# Reading a Helical Binder Against a Peptidylprolyl Isomerase, Change by Change

## The chemical problem

This site is built almost entirely from helices, and it mixes two kinds of chemistry. Aromatic and aliphatic side chains offer greasy surface, while acids and bases lie close beside them. A binder must fill the greasy parts with well-fitted carbon and place each charge near its opposite, although a charge that suits one neighbor may sit uncomfortably near another.

The target was a peptidylprolyl isomerase from a Xanthomonadales bacterium, a member of the enzymes that speed the cis-trans isomerization of peptide bonds before proline. The binder was a 93-residue minibinder with four helices. All structures and binding outcomes here were computed from predicted interfaces; none has been measured.

Target sequence: MAIFINKVEISDEEIGREMQYHPAETREGAWHSAAQSLVIRQLLLQQAANNGLSADDALNSSSQQEEAVIDQLLEQDVKVPQADTATCRRFYDTHQESFIDKESGQRRAFDEVHEQIRGYIHTKAMRVAVAEYIKALSFEAEIKGFDL

Starting binder sequence: NEKIEELIELFDKFAEEEKKLEKNDIPFEEVLELEEIVINYAVDLMKNDPEIRSAATTIILSSPLGYLYMKIFRRMEREVGDEEVEEEEEEEQ

Co-folded model of the target and the binder:
Amino acid sequence: MAIFINKVEISDEEIGREMQYHPAETREGAWHSAAQSLVIRQLLLQQAANNGLSADDALNSSSQQEEAVIDQLLEQDVKVPQADTATCRRFYDTHQESFIDKESGQRRAFDEVHEQIRGYIHTKAMRVAVAEYIKALSFEAEIKGFDL
Amino acid sequence: NEKIEELIELFDKFAEEEKKLEKNDIPFEEVLELEEIVINYAVDLMKNDPEIRSAATTIILSSPLGYLYMKIFRRMEREVGDEEVEEEEEEEQ
Repeated sequence: MAIFINKVEISDEEIGREMQYHPAETREGAWHSAAQSLVIRQLLLQQAANNGLSADDALNSSSQQEEAVIDQLLEQDVKVPQADTATCRRFYDTHQESFIDKESGQRRAFDEVHEQIRGYIHTKAMRVAVAEYIKALSFEAEIKGFDL
Repeated sequence: NEKIEELIELFDKFAEEEKKLEKNDIPFEEVLELEEIVINYAVDLMKNDPEIRSAATTIILSSPLGYLYMKIFRRMEREVGDEEVEEEEEEEQ
């Protein structure tokens, strides 16, 4: 069964080749996982093209160029503010046992770990934002043959 | 593919460590150390194995850890850029 995203086909042959990278207990599970990955990739590439981000003349469908286009799209369209100091302090205060240095037994000071905490919180907030971005793209697209 | 399976196993281990962090059952430094290992493995995989790079990208983007994609891609790009500069310096002697 072919999948269509805004009239662009993802063929059964493409899904079949992708399945080798998707371990699952059943063939149907591997198919679903492979199809989902290819649908997400297509949604992102189509949105990038709509935004004028495709390396159109230079693109030969190389995965390297498509990956750069996806990164540029996410950078432009998915914005998450950096965590402020109060948020980082709250994370530190609620995870104090996790900041005890194994070798010394002393708790690392907030100022020592503040930037690490900020980066960690920001990265996790990006997870939600990216997932919501992809979900929004799927609601706007005409998808046949697959439910995301 | 053994390399893709290893990447998936690393993702699973990282998710498990994040669950332990939420319960204060693991040092924060260990979570960050594993995150770095996951990122570096993914970078090496995407940089050095072009035949599976597209599949690795797709798996990363579709996984619960898809948020790491931008970190992985940016580090890979930096490493490729450094290699290109090094090569140019050797040619320009």

In the starting model, binder F28 on helix 2 lay among target F91, F99, I117 and Y120. Binder R74 on helix 4 paired with target D71 and E75, and binder I4 and I59 met target Y21. Each mutant below was compared with the best design so far, which at first was this starting binder.

## I26->A/I59->L

Binder I26, in the loop before helix 2, used its backbone to hydrogen-bond target S98. Binder I59, on helix 3, lay against target Y21 and H22. If both changes were made, binding would probably be untouched, so the starting design was kept. A26 held the same backbone bond, and L59 still met H22 but lost Y21. The likely reason is that a backbone bond depends little on the side chain, and leucine is as greasy and as large as isoleucine.

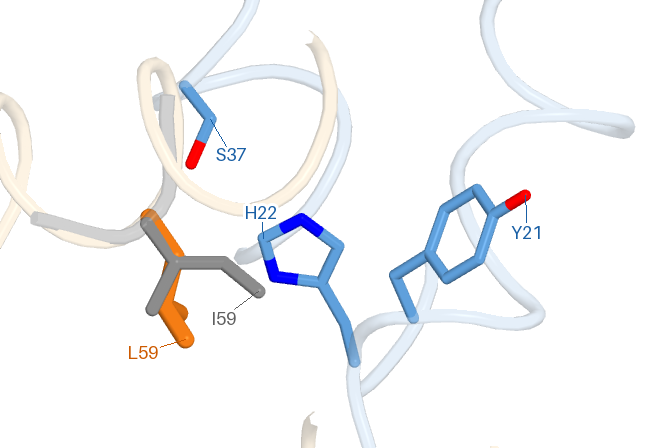
Close-up of I59->L, with the old side chain in gray, the new one in orange and target residues Y21, H22 and S37 in blue. Dashes in these pictures mark polar contacts in a single prediction; the text goes by what most predictions agree on, which may be fewer bonds.

## Y67->A/Y69->F

Both tyrosines sat near the start of binder helix 4. Y67 touched target T123, M126 and R127; Y69 hydrogen-bonded the backbone of target E67 and lay against I70 and D71. The pair was predicted to be favorable for binding, and this mutant became the best design so far. A67 touched M126, R127 and V130, while F69 kept its contact with I70 and D71 and also met E67. Perhaps the ring of residue 69 mattered more than its hydroxyl, but the two changes were made together and their shares cannot be separated.

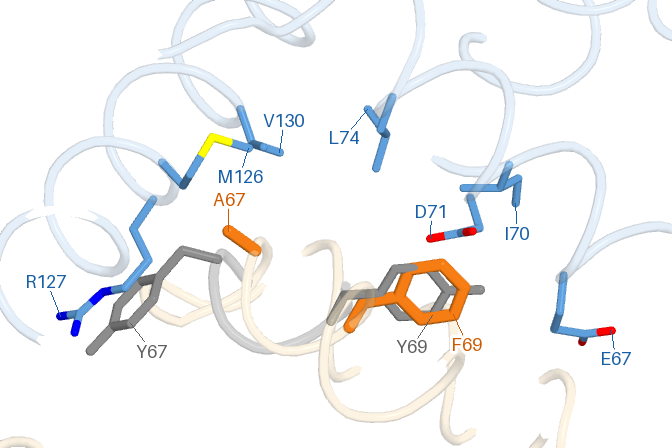
Close-up of Y69->F and Y67->A, with target residues E67, I70, D71, L74, M126, R127 and V130.

## P27->D

Binder P27, at the loop leading into helix 2, only grazed target S98. In the model, P27->D rendered the binder no more or less sticky toward the target, and it was not carried forward. D27 now touched target K102. Opposite charges should attract, but no salt bridge formed in the model, which may be why the gain did not show.

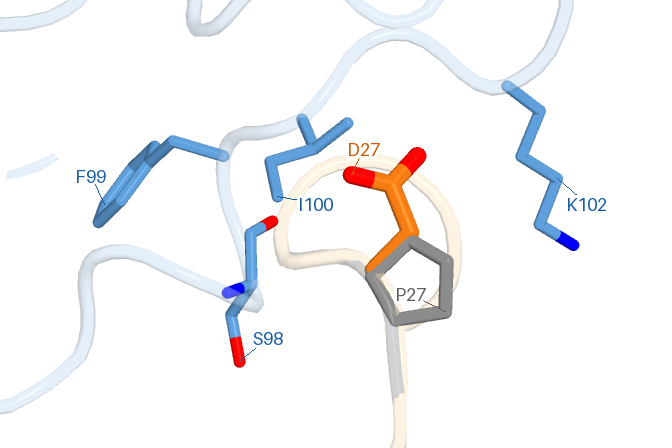
Close-up of P27->D, with target residues S98, F99, I100 and K102.

## L21->F

Binder L21, on helix 1, rested on target H95 and Y120. Summed up in a word, the predicted effect of L21->F was neutral, and the best design so far stood. F21 kept H95, gave up Y120, and reached F91 and S98. Elsewhere, binder N1 gained a backbone bond with target Q20, and binder F28 lost its contact with S98. One greasy side chain had probably replaced another, with contacts traded rather than added.

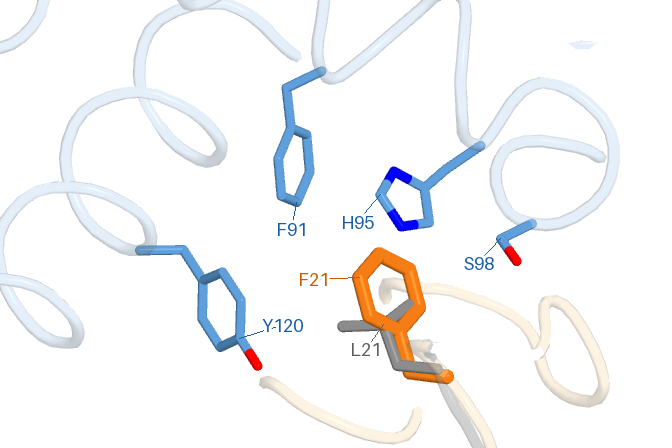
Close-up of L21->F, with target residues F91, H95, S98 and Y120.

## I8->V/F69->H

Binder I8, on helix 1, touched target P23. Binder F69, the phenylalanine carried forward on helix 4, lay against target E67, I70 and D71. This double mutant was annotated, by prediction, as affinity-lowering, and it was set aside. V8 had no steady contact with the target, and H69 kept only D71. Histidine is more polar than phenylalanine and so probably suits the greasy side of I70 less well, though the shorter valine may share the blame.

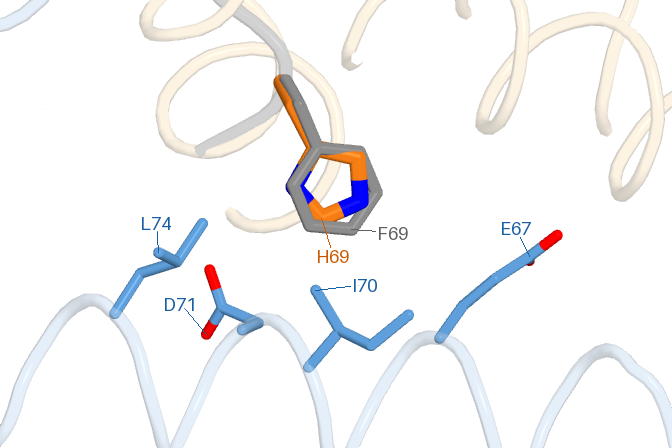
Close-up of F69->H, with target residues E67, I70, D71 and L74.

## E18->L/A55->P

Binder E18, on helix 1, hydrogen-bonded target Y120 and formed a salt bridge with target R127. Binder A55, on helix 3, touched target Y21. If both changes were made, binding would probably be severely compromised, and the mutant was dropped. The model could not place it reliably on the target, so no new contacts can be read. Leucine cannot replace the lost charge, and proline tends to disrupt a helix; either could be responsible, and the pair does not say which.

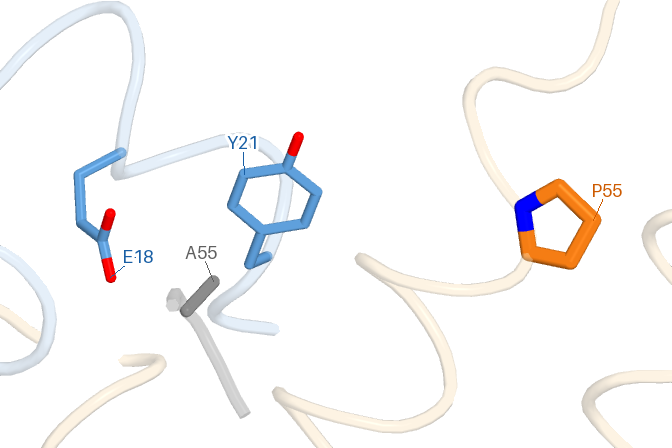
Close-up of A55->P, with the variant laid onto the earlier design's pose and target residues E18 and Y21 drawn.

## I52->L/M70->Q

Binder I52, on helix 3, touched target Y21. Binder M70, on helix 4, lay against target L74, E75 and M126. The two changes together were predicted to be neutral for binding, and neither was kept. L52 still met Y21, whereas Q70 held on to L74 alone. Leucine is a close match for isoleucine; why the thinner contact at residue 70 cost nothing visible, the contacts do not explain.

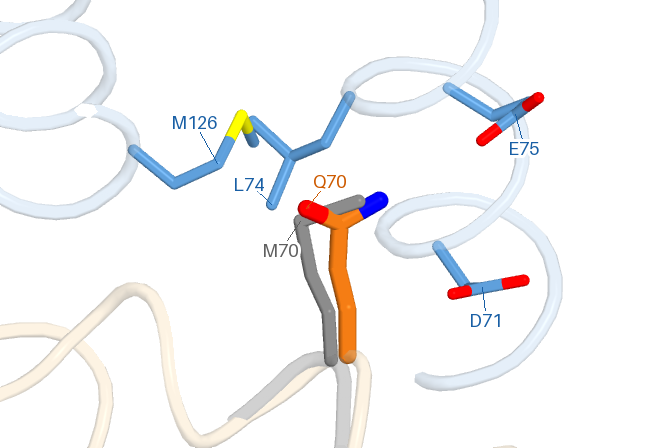
Close-up of M70->Q, with target residues D71, L74, E75 and M126.

## L32->I

Binder L32, on helix 2, sat against target Q116 and Y120. In the model, L32->I left the binder about as sticky toward the target as before, so the leucine stayed. I32 kept Y120 but lost Q116, while binder E18 gained contact with Y120. The two side chains have the same atoms in a different branching, which probably explains the small effect.

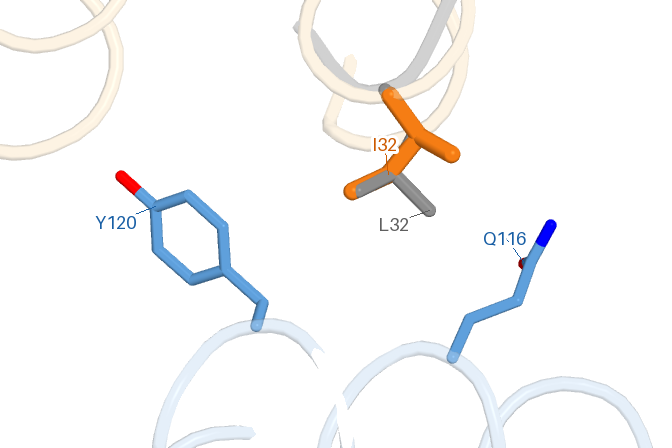
Close-up of L32->I, with target residues Q116 and Y120.

## E77->H

Binder E77, far along helix 4, came only marginally near target Q64. In a word, the predicted effect of E77->H was neutral, and the change was not adopted. H77 had the same marginal contact. With so little interface at this position, there was probably little for a new side chain to alter.

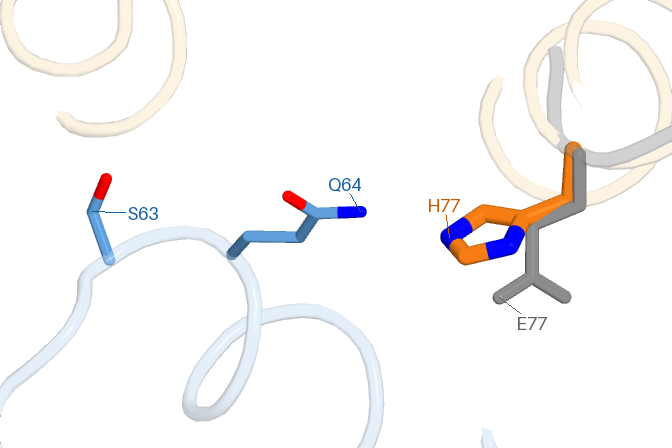
Close-up of E77->H, with target residues S63 and Q64.

## S54->R

Binder S54, on helix 3, hydrogen-bonded target R41. The S54->R mutant was annotated, by prediction, as affinity-enhancing, and it became the best design so far. R54 formed a salt bridge with target E18, although it also sat near the like charge of R41. Nearby, binder E51 gained a hydrogen bond to target Y21, while binder R53 lost contact with target Q64. The attraction to E18 probably outweighed the repulsion from R41. Because this change was made alone, the predicted gain belongs to it.

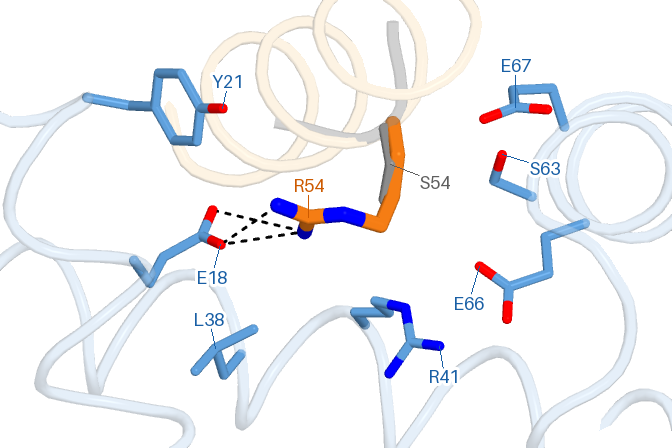
Close-up of S54->R, with target residues E18, Y21, L38, R41, S63, E66 and E67.

## E29->Q

Binder E29, on helix 2, formed a salt bridge with target R108. If E29->Q were made, binding would probably be untouched, and the glutamate was retained. Q29 hydrogen-bonded both R108 and Q116. Glutamine has no charge but is polar and nearly the same size, so these hydrogen bonds may have made up for the lost salt bridge.

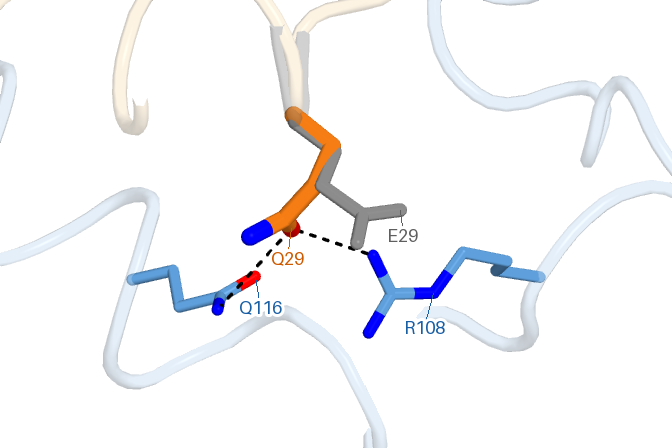
Close-up of E29->Q, with target residues R108 and Q116.

## E30->D/V85->A

Binder E30, on helix 2, formed a salt bridge with target K102. Binder V85, late in helix 4, had no steady contact with the target. The pair was predicted to be neutral for binding, and the best design so far was unchanged. D30 kept the salt bridge, and A85 remained clear of the target. Aspartate carries the same charge as glutamate, which probably accounts for the result at residue 30.

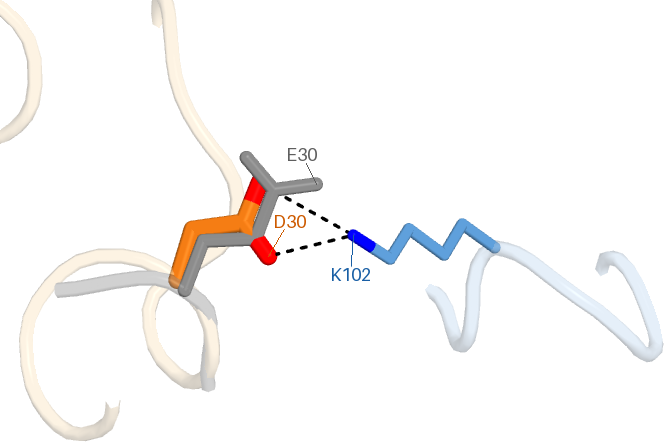
Close-up of E30->D from the double mutant, with target residue K102.

## E30->D alone

Here the same helix 2 glutamate, again paired with target K102, was changed without V85->A. In the model, the binder became no more or less sticky toward the target, and E30 stayed. This time D30 hardly reached K102, while binder P27 touched that lysine instead. Since the outcome held with or without the modelled salt bridge, that bridge probably contributes little.

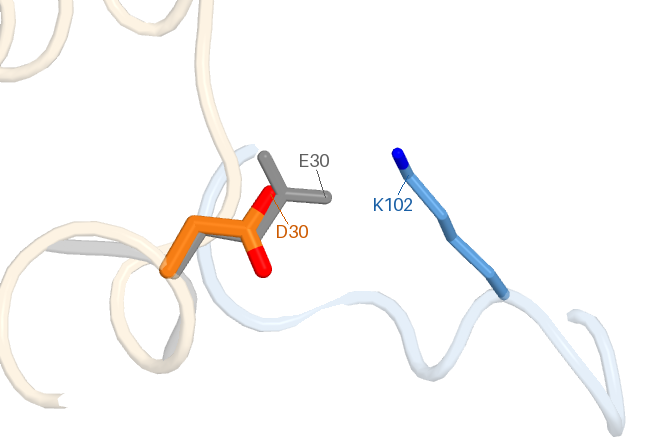
Close-up of E30->D made alone, with target residue K102.

## T57->S

Binder T57, on helix 3, touched target E67. In a word, the predicted effect of T57->S was neutral, and the threonine was kept. S57 still touched E67 and hydrogen-bonded both E67 and R41. Binder R54 was no longer close to R41, but binder R53 lost its contact with E67, and binder E5 lost P23. Serine keeps the hydroxyl and loses a methyl, a small change whose gains and losses probably balanced.

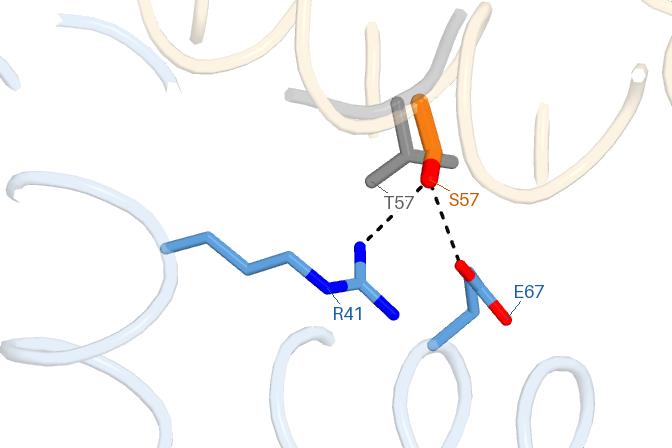
Close-up of T57->S, with target residues R41 and E67.

## I72->A/M76->A

Binder I72 and M76, both on helix 4, had no steady contact with the target. The double mutant was annotated, by prediction, as affinity-preserving, and it was not carried forward. Neither alanine reached the target. Binder E51 lost its hydrogen bond to target Y21, and binder K71 lost some contact with target T123, without visible cost. Side chains that do not meet the target probably have little direct influence on binding.

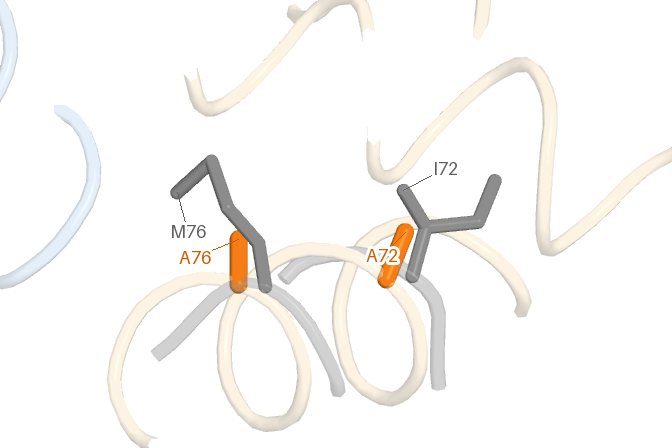
Close-up of I72->A and M76->A, where no target residue lies close enough to be drawn.

## K71->D

Binder K71, on helix 4, touched target T123 and hydrogen-bonded it. If K71->D were made, binding would probably be untouched, so the lysine remained. D71 of the binder scarcely met T123. Binder P27 gained contact with target K102, and binder T58 gained a hydrogen bond to target E18. The partner at this position is uncharged, which may be why reversing the charge mattered so little.

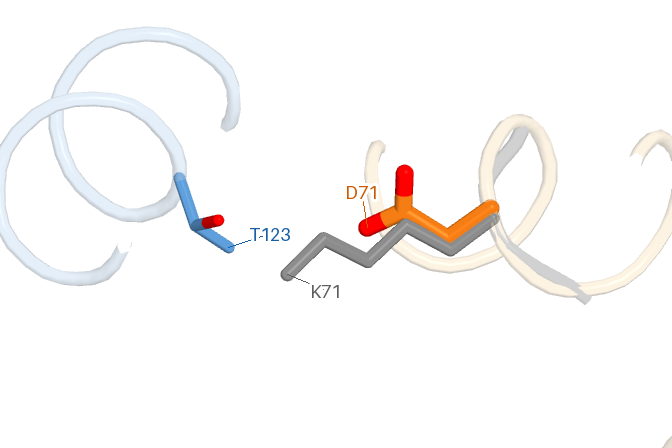
Close-up of K71->D, with target residue T123.

## I26->E/A55->G

Binder I26 again offered its backbone to target S98, and binder A55, on helix 3, touched target Y21. Together these changes were predicted to be unfavorable for binding, and both were rejected. E26 kept the backbone bond, but G55 made only slight contact with target E18 and Y21. Binder N1 and E51 also lost their contacts with Y21. Glycine has no side chain to offer that tyrosine, a plausible cause, but the glutamate cannot be excluded.

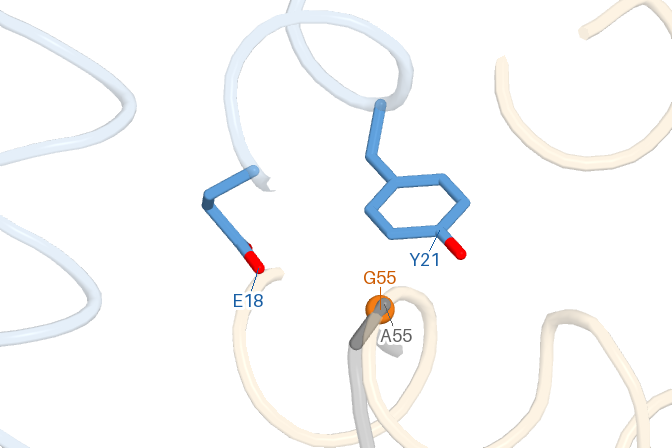
Close-up of A55->G, with target residues E18 and Y21.

## T58->Q

Binder T58, on helix 3, touched target S37. In the model, T58->Q rendered the binder no more or less sticky toward the target, and the threonine was kept. Q58 hydrogen-bonded target E18 and touched R41, but binder R54 lost its salt bridge with that same E18, and binder I59 lost Y21. One polar partner had probably been exchanged for another.

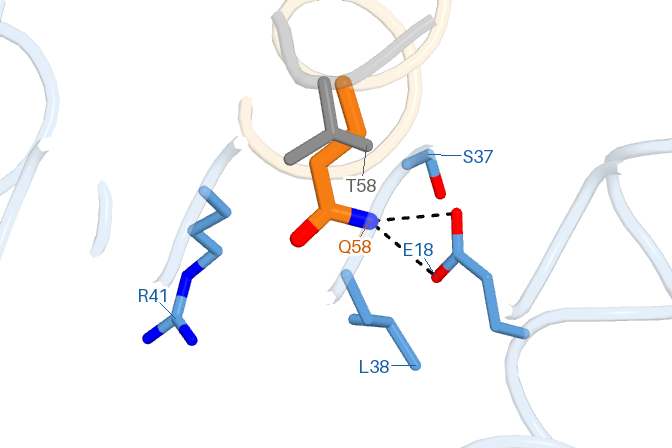
Close-up of T58->Q, with target residues E18, S37, L38 and R41.

## The best design

The overall best design was the starting binder with Y67->A, Y69->F and S54->R. It was predicted to bind far better than the start, with a confidently modelled interface.

Final binder sequence: NEKIEELIELFDKFAEEEKKLEKNDIPFEEVLELEEIVINYAVDLMKNDPEIRRAATTIILSSPLGALFMKIFRRMEREVGDEEVEEEEEEEQ

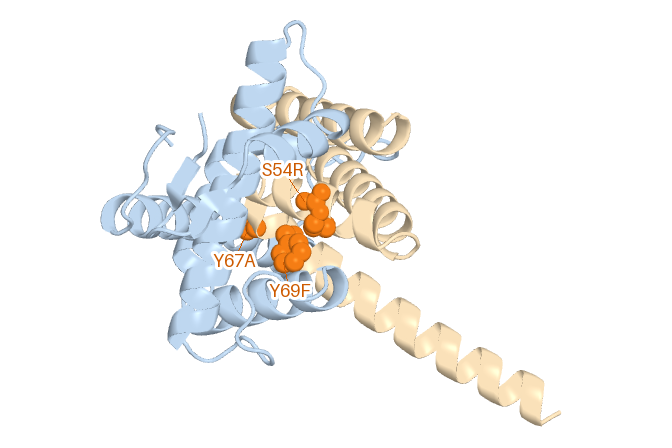
The whole final complex, with the target in pale blue, the binder in pale orange and the side chains that differ from the start as orange spheres.

## What this target wants from a binder

The predictions favor a greasy aromatic at binder residue 69, facing target I70 and D71. Phenylalanine was part of the improved pair and histidine part of a weakened one, so the preference is likely but not isolated. Alanine at residue 67 shared in that improvement, with the same doubt.

The clearest single lesson is at residue 54, where a long, positive arginine can reach target E18, even with R41 nearby. Residue 55, facing target Y21, is best left as alanine: proline and glycine each appeared in a weakened pair, though never alone. Caution also suits binder E18, whose charge pairs with target R127, and I8, beside target P23.

Other contacts were more forgiving. Residues 21 and 32 accepted another greasy side chain, and residues 29, 30, 57 and 58 accepted other polar ones. Even the reversed charge at residue 71 was tolerated. At residue 26 the backbone bond to target S98 survived both changes, so the side chain is not needed to form it.

For this target, then, the predictions favor greasy side chains against I70 and Y21, a positive charge near E18, and an undisturbed helix 3. They advise against polar replacements on greasy contacts, proline within a helix, and counting any new contact as a gain before checking what was lost for it.